# Mutating a minibinder against a Sulfolobaceae kinase

The target was 4-diphosphocytidyl-2C-methyl-D-erythritol kinase from Sulfolobaceae, possibly a single domain of it: MNMLDVGAVVLAGGEGRRFGSNKLLVDVDGRPLLWWVLEAVSHLDRVVVVGKYYREIIAAFPSEVAIYNPRYSEGMSSSVKLGLNFFARKEAILFVPGDMPLLRRDTVNRILSATSPECDAVVPVHEGTRGNPVLIMKRLFPELLLISGDVGARNVINRHKACYVECGREVIIDVDYPTDLSSFRQPA

The starting design was a 65-residue minibinder: MSELEKEMRELVALSGLGSSAPLDKPPASPEAKKVRRFLSRQLSGMTEEGRREIRLSIAAAKAQQ

Backbone model:
Amino acid sequence: MNMLDVGAVVLAGGEGRRFGSNKLLVDVDGRPLLWWVLEAVSHLDRVVVVGKYYREIIAAFPSEVAIYNPRYSEGMSSSVKLGLNFFARKEAILFVPGDMPLLRRDTVNRILSATSPECDAVVPVHEGTRGNPVLIMKRLFPELLLISGDVGARNVINRHKACYVECGREVIIDVDYPTDLSSFRQPA
Amino acid sequence: MSELEKEMRELVALSGLGSSAPLDKPPASPEAKKVRRFLSRQLSGMTEEGRREIRLSIAAAKAQQ
Repeated sequence: MNMLDVGAVVLAGGEGRRFGSNKLLVDVDGRPLLWWVLEAVSHLDRVVVVGKYYREIIAAFPSEVAIYNPRYSEGMSSSVKLGLNFFARKEAILFVPGDMPLLRRDTVNRILSATSPECDAVVPVHEGTRGNPVLIMKRLFPELLLISGDVGARNVINRHKACYVECGREVIIDVDYPTDLSSFRQPA
Repeated sequence: MSELEKEMRELVALSGLGSSAPLDKPPASPEAKKVRRFLSRQLSGMTEEGRREIRLSIAAAKAQQ
């Protein structure tokens, strides 16, 4: 079995306007929010694409490779393209939002294992809802370089053949508002 | 110094791992050595356009100091 050569692009370029502060450093069970995402992909080559809070992020995670996106205010597409350019040689890229407190390594591996020659992308789903992270195969990279605005990889995926993998609620839980911190702790 | 080595040195310096060690000397730690090898591999595989974007990122990050 050949191992797929994957790079993880951790998307940490958001301004956190709805949260009101640098949400990626807010405590979640004793660790910064971003720490949980980084642990879930710690077995992969990875780069963190950072925007407004670049200096705070590199100070908090000095062992991580982080790159500053000076165009972070132009929308998600600029961060996706910067990370893609960093990993242009990879066979696939896993695009991982930095604000997923429940993401686990097992979930990441489940997504990576769902690849096949017929799929241009692998998208996790939970009870009918598409989630993150998403795996994008190299043949879609040229199209990703053409996106603009506040558009991520999902619009490109929608025009191509995706394989779907059932995962837990961890793939649809993120943090946008301070109230989100209490909501995902509710019993299933 | 090659453009590749300059880019690598700047990215290491910004990450905090190589804050005082020049790239033309041995890395200060095994962790810094791993990061240098990783960066060299990724940067050498980039297109010129991709390398240009990295140089712009570095320049913008330094301007924030």

The site centred on a target strand, A66 to Y68, and its flanking loops, which carried P62, V65 and P70. One helix contributed Y54 and R55, and another N85, F86 and F87. The binder's second helix laid F38, L39 and Q42 against the target's phenylalanine patch, while its third helix gathered S57, A60, A61 and Q64 around target Y68. All structures and binding outcomes here were predicted by computer, and none was measured.

## Round 1: L39M and A60T

Predicted binding was much weaker than for the starting design. Binder M39 kept the leucine's partners, target V65 and F86. Binder A60 had rested against target Y68 and P70, but threonine retained only P70. Binder I54 also lost target I67, and binder Q65 lost target R55. A branched side chain may have fitted poorly where the helix ran so close to the target, although the methionine could have shared the blame.

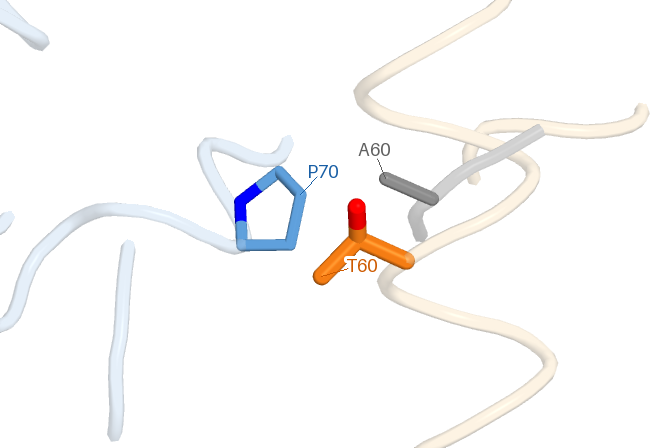
Binder A60T beside target P70, with the old binder laid onto the new pose, the old side chain gray, the new one orange and target residues blue. Each close-up shows one of several predicted models, with close polar atoms joined by dashes; the text follows the consensus of the predictions, so the two can differ.

## Round 2: Q42Y and E53Q

This pair left predicted affinity about level with the start. Binder Y42 kept the glutamine's packing against target F86 and F87 and added hydrogen bonds to target D45 and K90, while binder V35 picked up target S63. At binder position 53, glutamine gave up the salt bridge to target R71 and only grazed the surface. Gains and losses may have cancelled, and neither mutation was kept.

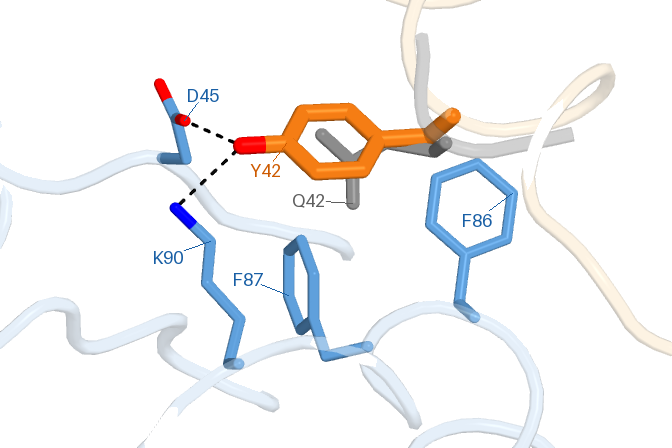
Binder Q42Y with target D45, F86, F87 and K90.

## Round 3: S57E and Q65E

Predicted affinity fell steeply from that of the starting design. Binder S57 had hydrogen-bonded to the backbone of target Y68, and binder Q65 had leaned on target R55. The variant could not be placed reliably on the target. A long, charged glutamate would be a poor substitute for a small hydroxyl tucked against a strand, which made S57E the likelier cause, though it was not tested alone.

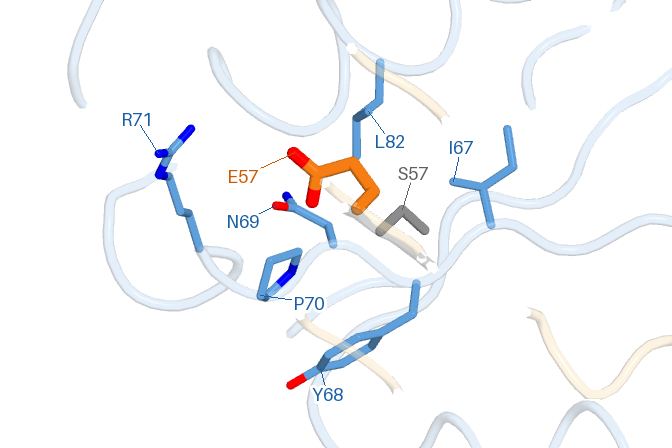
Binder S57E near target I67 through R71 and L82.

## Round 4: L17A and A28S

With these two loop mutations, predicted binding became stronger, giving a new best design so far. Binder L17 had packed against target P62 and S63, whereas A17 made a backbone-to-backbone hydrogen bond with P62. The smaller side chain perhaps let the loop settle closer, offsetting the loss of contact between binder I54 and target I67. Binder position 28 had no persistent partner before or after, but an indirect contribution remained possible. Both mutations were carried forward.

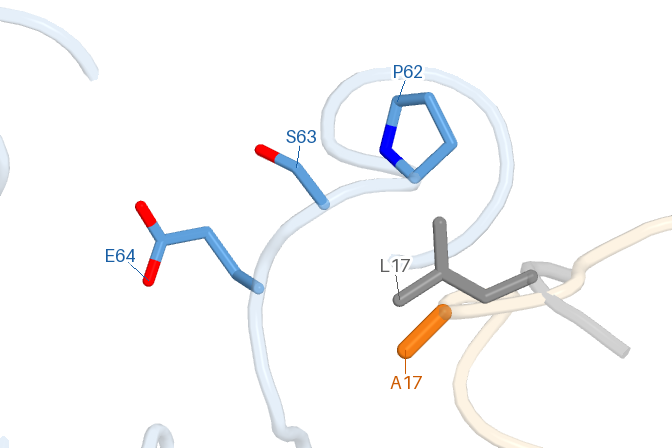
Binder L17A beside target P62, S63 and E64.

## Round 5: S15R and A61Y

Against the round 4 design, predicted affinity decreased. Binder S15 had only brushed the target, and arginine there formed a hydrogen bond to the backbone of target P62. Binder Y61 still met target Y54 and Y68, as alanine had. The pose shifted, however: binder I54 regained target I67, but binder A17 lost its bond to P62 and binder M46 left target N85. The larger side chains may have displaced the binder, and both were dropped.

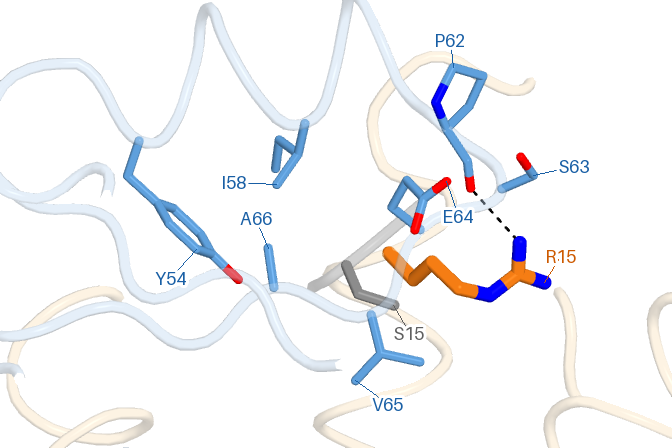
Binder S15R with target Y54, I58 and P62 through A66.

## Round 6: L4I, S44E and E53L

Predicted affinity increased, and this variant became the best design so far. At binder position 53, leucine exchanged the salt bridge with target R71 for packing against target N85, which binder M46 relinquished. Exposed salt bridges often contribute little because water competes for both charges, so a nonpolar contact may have served better. Binder positions 4 and 44 had no lasting target contacts, yet their effects could not be separated from the leucine's. All three mutations were retained.

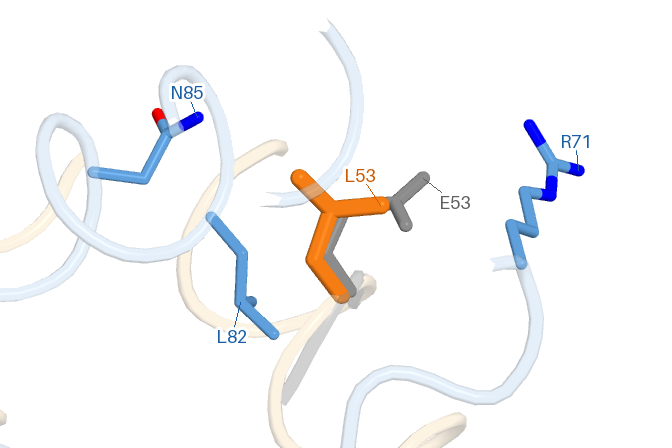
Binder E53L among target R71, L82 and N85.

## Round 7: L14V and F38M

The result was far weaker predicted binding than for the round 6 design. Binder F38 had spanned target D45, V65, F86 and F87, while methionine reached only D45 and F86. Binder V14 gained a backbone hydrogen bond to target Y54, which leucine had merely skimmed, and binder L11 gained target I67, but the A17 backbone bond disappeared. Losing a broad aromatic face on the hydrophobic patch was a plausible cause, though L14V may also have mattered.

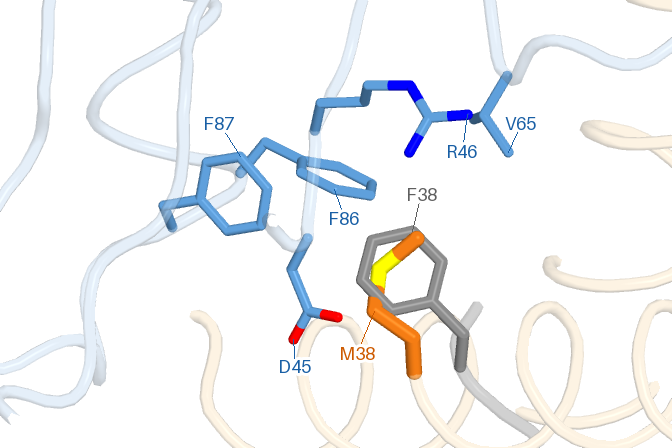
Binder F38M against target D45, R46, V65, F86 and F87.

## Round 8: P22D and R36L

Predicted binding weakened, so the round 6 design stayed in place. Neither binder position made sustained contact with the target before or after mutation, and the contacts did not explain the decline.

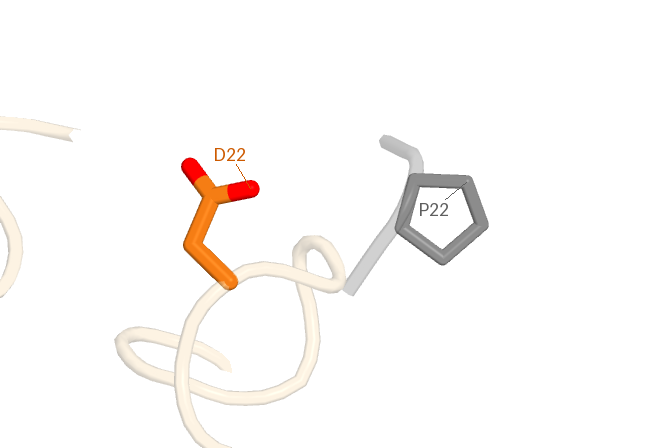
Binder P22D, with the old binder laid onto the new pose and no target residue close enough to draw.

## Round 9: V12A, V35T and R52E

These mutations made no appreciable difference to predicted affinity and were not kept. Binder positions 12 and 52 stayed off the interface, and threonine at 35 grazed target V65 just as the similarly shaped valine had.

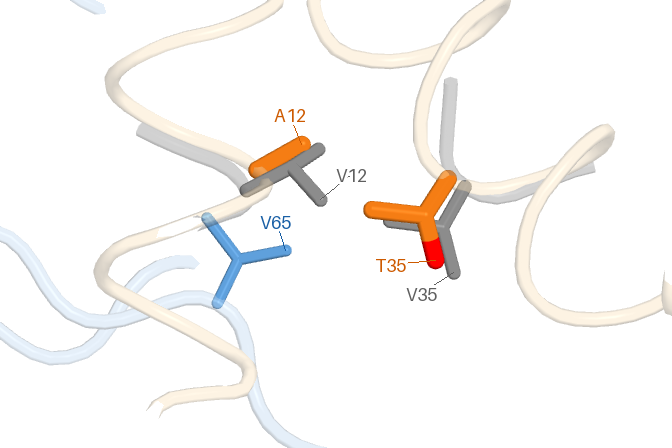
Binder V35T and V12A, with target V65.

## Round 10: P22D and R52E

Predicted binding roughly matched the best design so far, which was retained. Neither the old nor the new binder residues engaged the target. Since P22D was tolerated here, the decline in round 8 more likely involved R36L, alone or in combination.

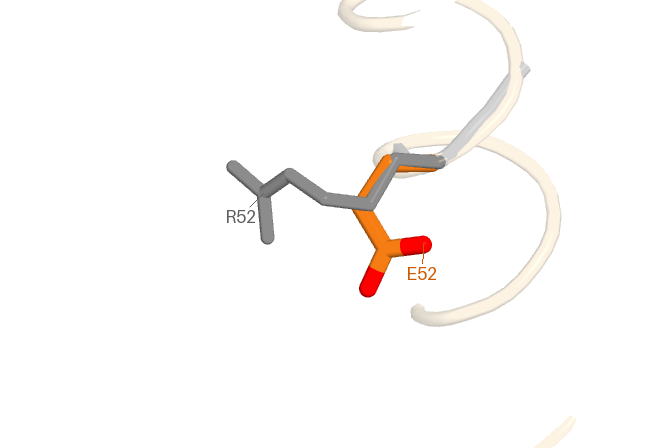
Binder R52E, with no target residue near enough to show.

## Round 11: P22D, T47S and R52E

Predicted affinity again held steady relative to the round 6 design. Serine at binder position 47 touched target N85 as lightly as threonine had. Binder M46 recovered its packing against N85 without evident benefit, and the mutations were set aside.

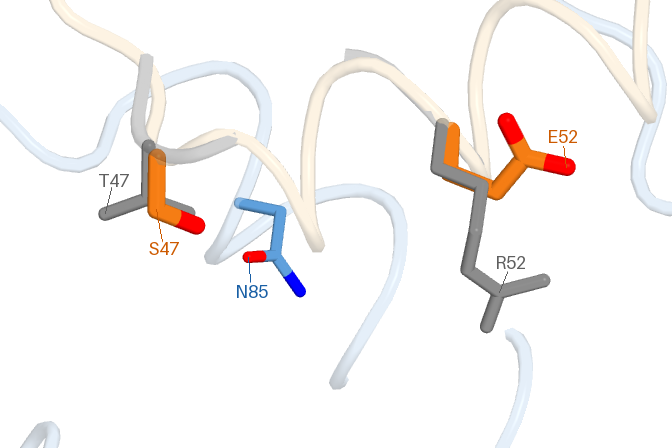
Binder T47S and R52E, with target N85.

## Round 12: V12A, P22D and V35T

This combination was essentially neutral for predicted binding and was not adopted. Binder positions 12 and 22 still lacked regular partners, and position 35 remained at the fringe of target V65, consistent with the tolerance seen earlier.

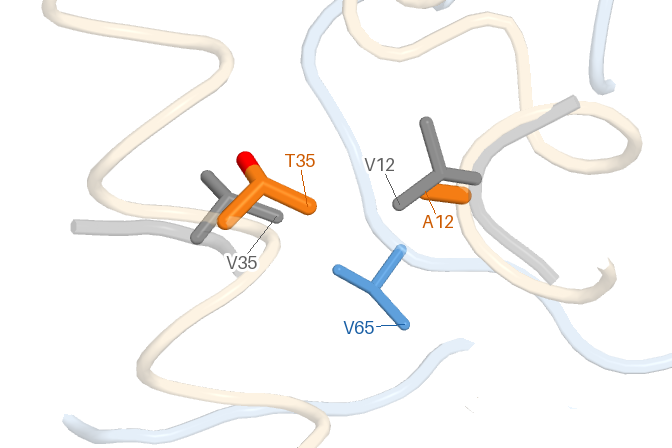
Binder V35T and V12A, shown with target V65.

## Round 13: L11N, Q42I and A61R

Predicted affinity dropped below that of the best design so far. Binder I42 preserved packing against target F86 and F87, and binder position 11 traded a glancing contact with target I67 for one with I58. Binder R61 stayed against target Y54 and Y68 but lacked alanine's backbone hydrogen bond to target R55.

The binder also moved. Its M8 reached target F86, and its R41 paired with target D45 while approaching the like charge of target K90. Binder A17 lost its bond to target P62, and binder L39 lost F86. As in round 5, a bulky residue at 61 accompanied a shifted pose, suggesting limited room there.

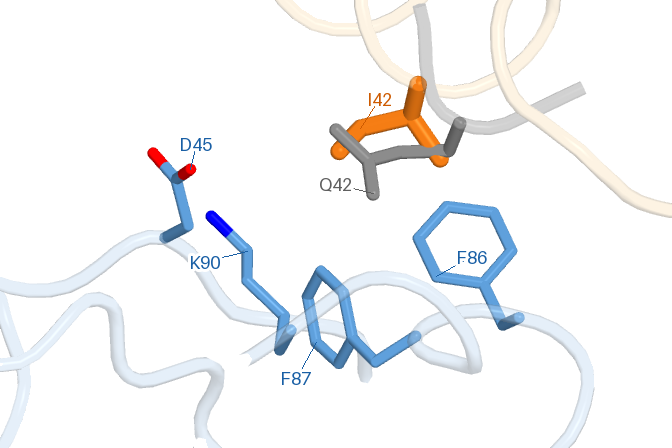
Binder Q42I with target D45, F86, F87 and K90.

## Round 14: K25H and S57R

Predicted binding was far weaker than for the round 6 design. No dependable pose emerged, so new contacts could not be assigned. Binder K25 had made no stable target contact, whereas S57 had bonded to the backbone of target Y68. With both charges now faring badly at 57, size or loss of the hydroxyl seemed a better explanation than the sign of the charge.

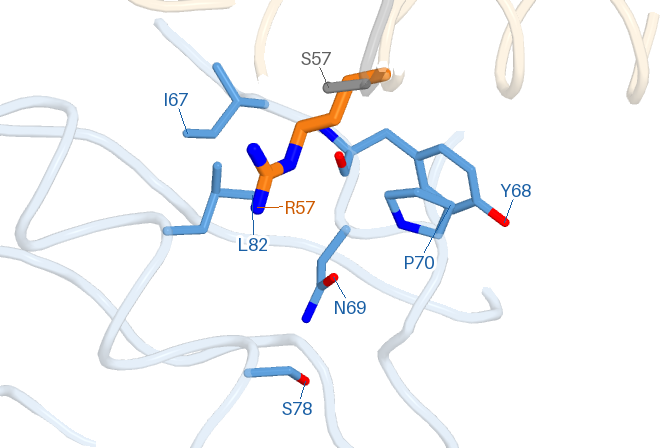
Binder S57R laid onto the earlier design's pose, near target I67 through P70, S78 and L82.

## Round 15: V12A, S20D and T47S

There was little change in predicted affinity, and the round 6 design stood. Binder positions 12 and 20 had no consistent target partners in either form, while position 47 kept its faint contact with target N85.

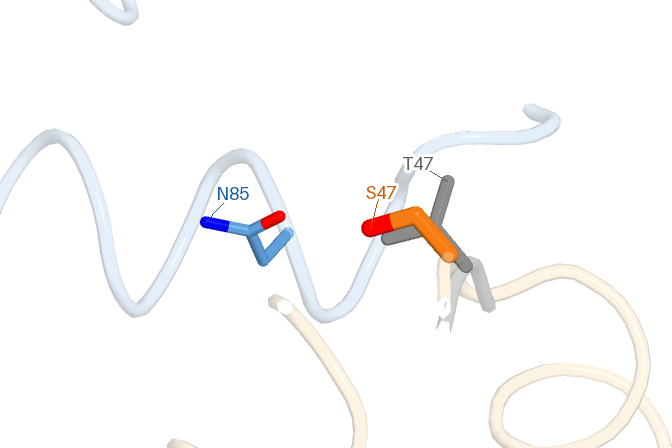
Binder T47S beside target N85.

## Round 16: L14Q, L56V and S57Y

Predicted affinity decreased sharply against the best design so far, and the variant had no trustworthy pose. Binder L14 had only brushed target Y54 and I58, and binder L56 had grazed target P70. Tyrosine at 57 offered a hydroxyl, but presumably too far out to reproduce serine's bond to target Y68. The other two mutations could also have contributed.

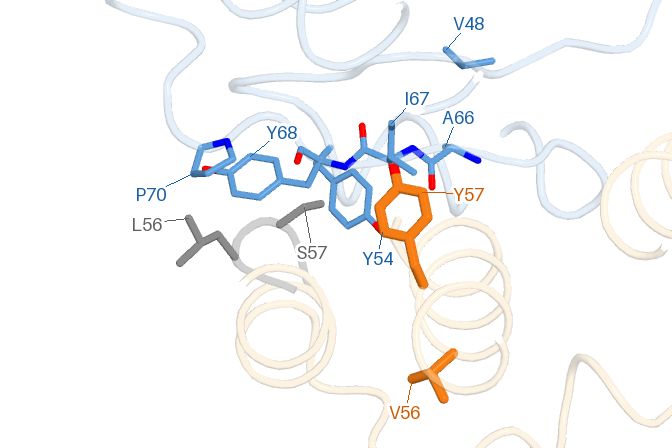
Binder S57Y and L56V laid onto the earlier design's pose, with target V48, Y54, A66 through Y68 and P70.

## The final design and what the target wanted

The best design overall came from round 6 and carried L4I, L17A, A28S, S44E and E53L: MSEIEKEMRELVALSGAGSSAPLDKPPSSPEAKKVRRFLSRQLEGMTEEGRRLIRLSIAAAKAQQ

Its predicted binding was much stronger than at the start, and its interface was modelled with confidence.

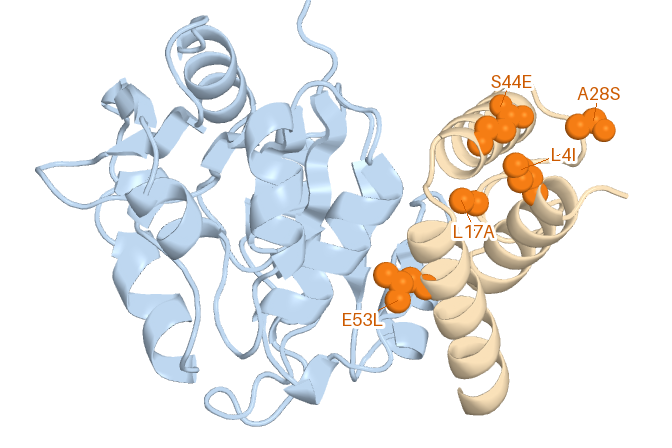
The final complex, with the target pale blue, the binder pale orange and side chains differing from the start as orange spheres.

The predictions favored small binder residues around target Y68: serine at 57 to bond with its backbone, and alanines at 60 and 61 to pack closely, with Q64 adding a hydrogen bond. On the target's F86 and F87 patch, they favored an aromatic F38 supported by binder L39, Q42 and M46. Alanine at binder position 17, with its backbone bond to target P62, and leucine at 53, against target N85, each belonged to a favorable set of mutations.

Binder positions 12, 20, 22, 35, 47 and 52 accepted some substitutions without predicted gain. Although no mutation was tested alone, the predictions argued against methionine at 38, larger side chains at 60 or 61 and, most consistently, a long or bulky replacement for S57.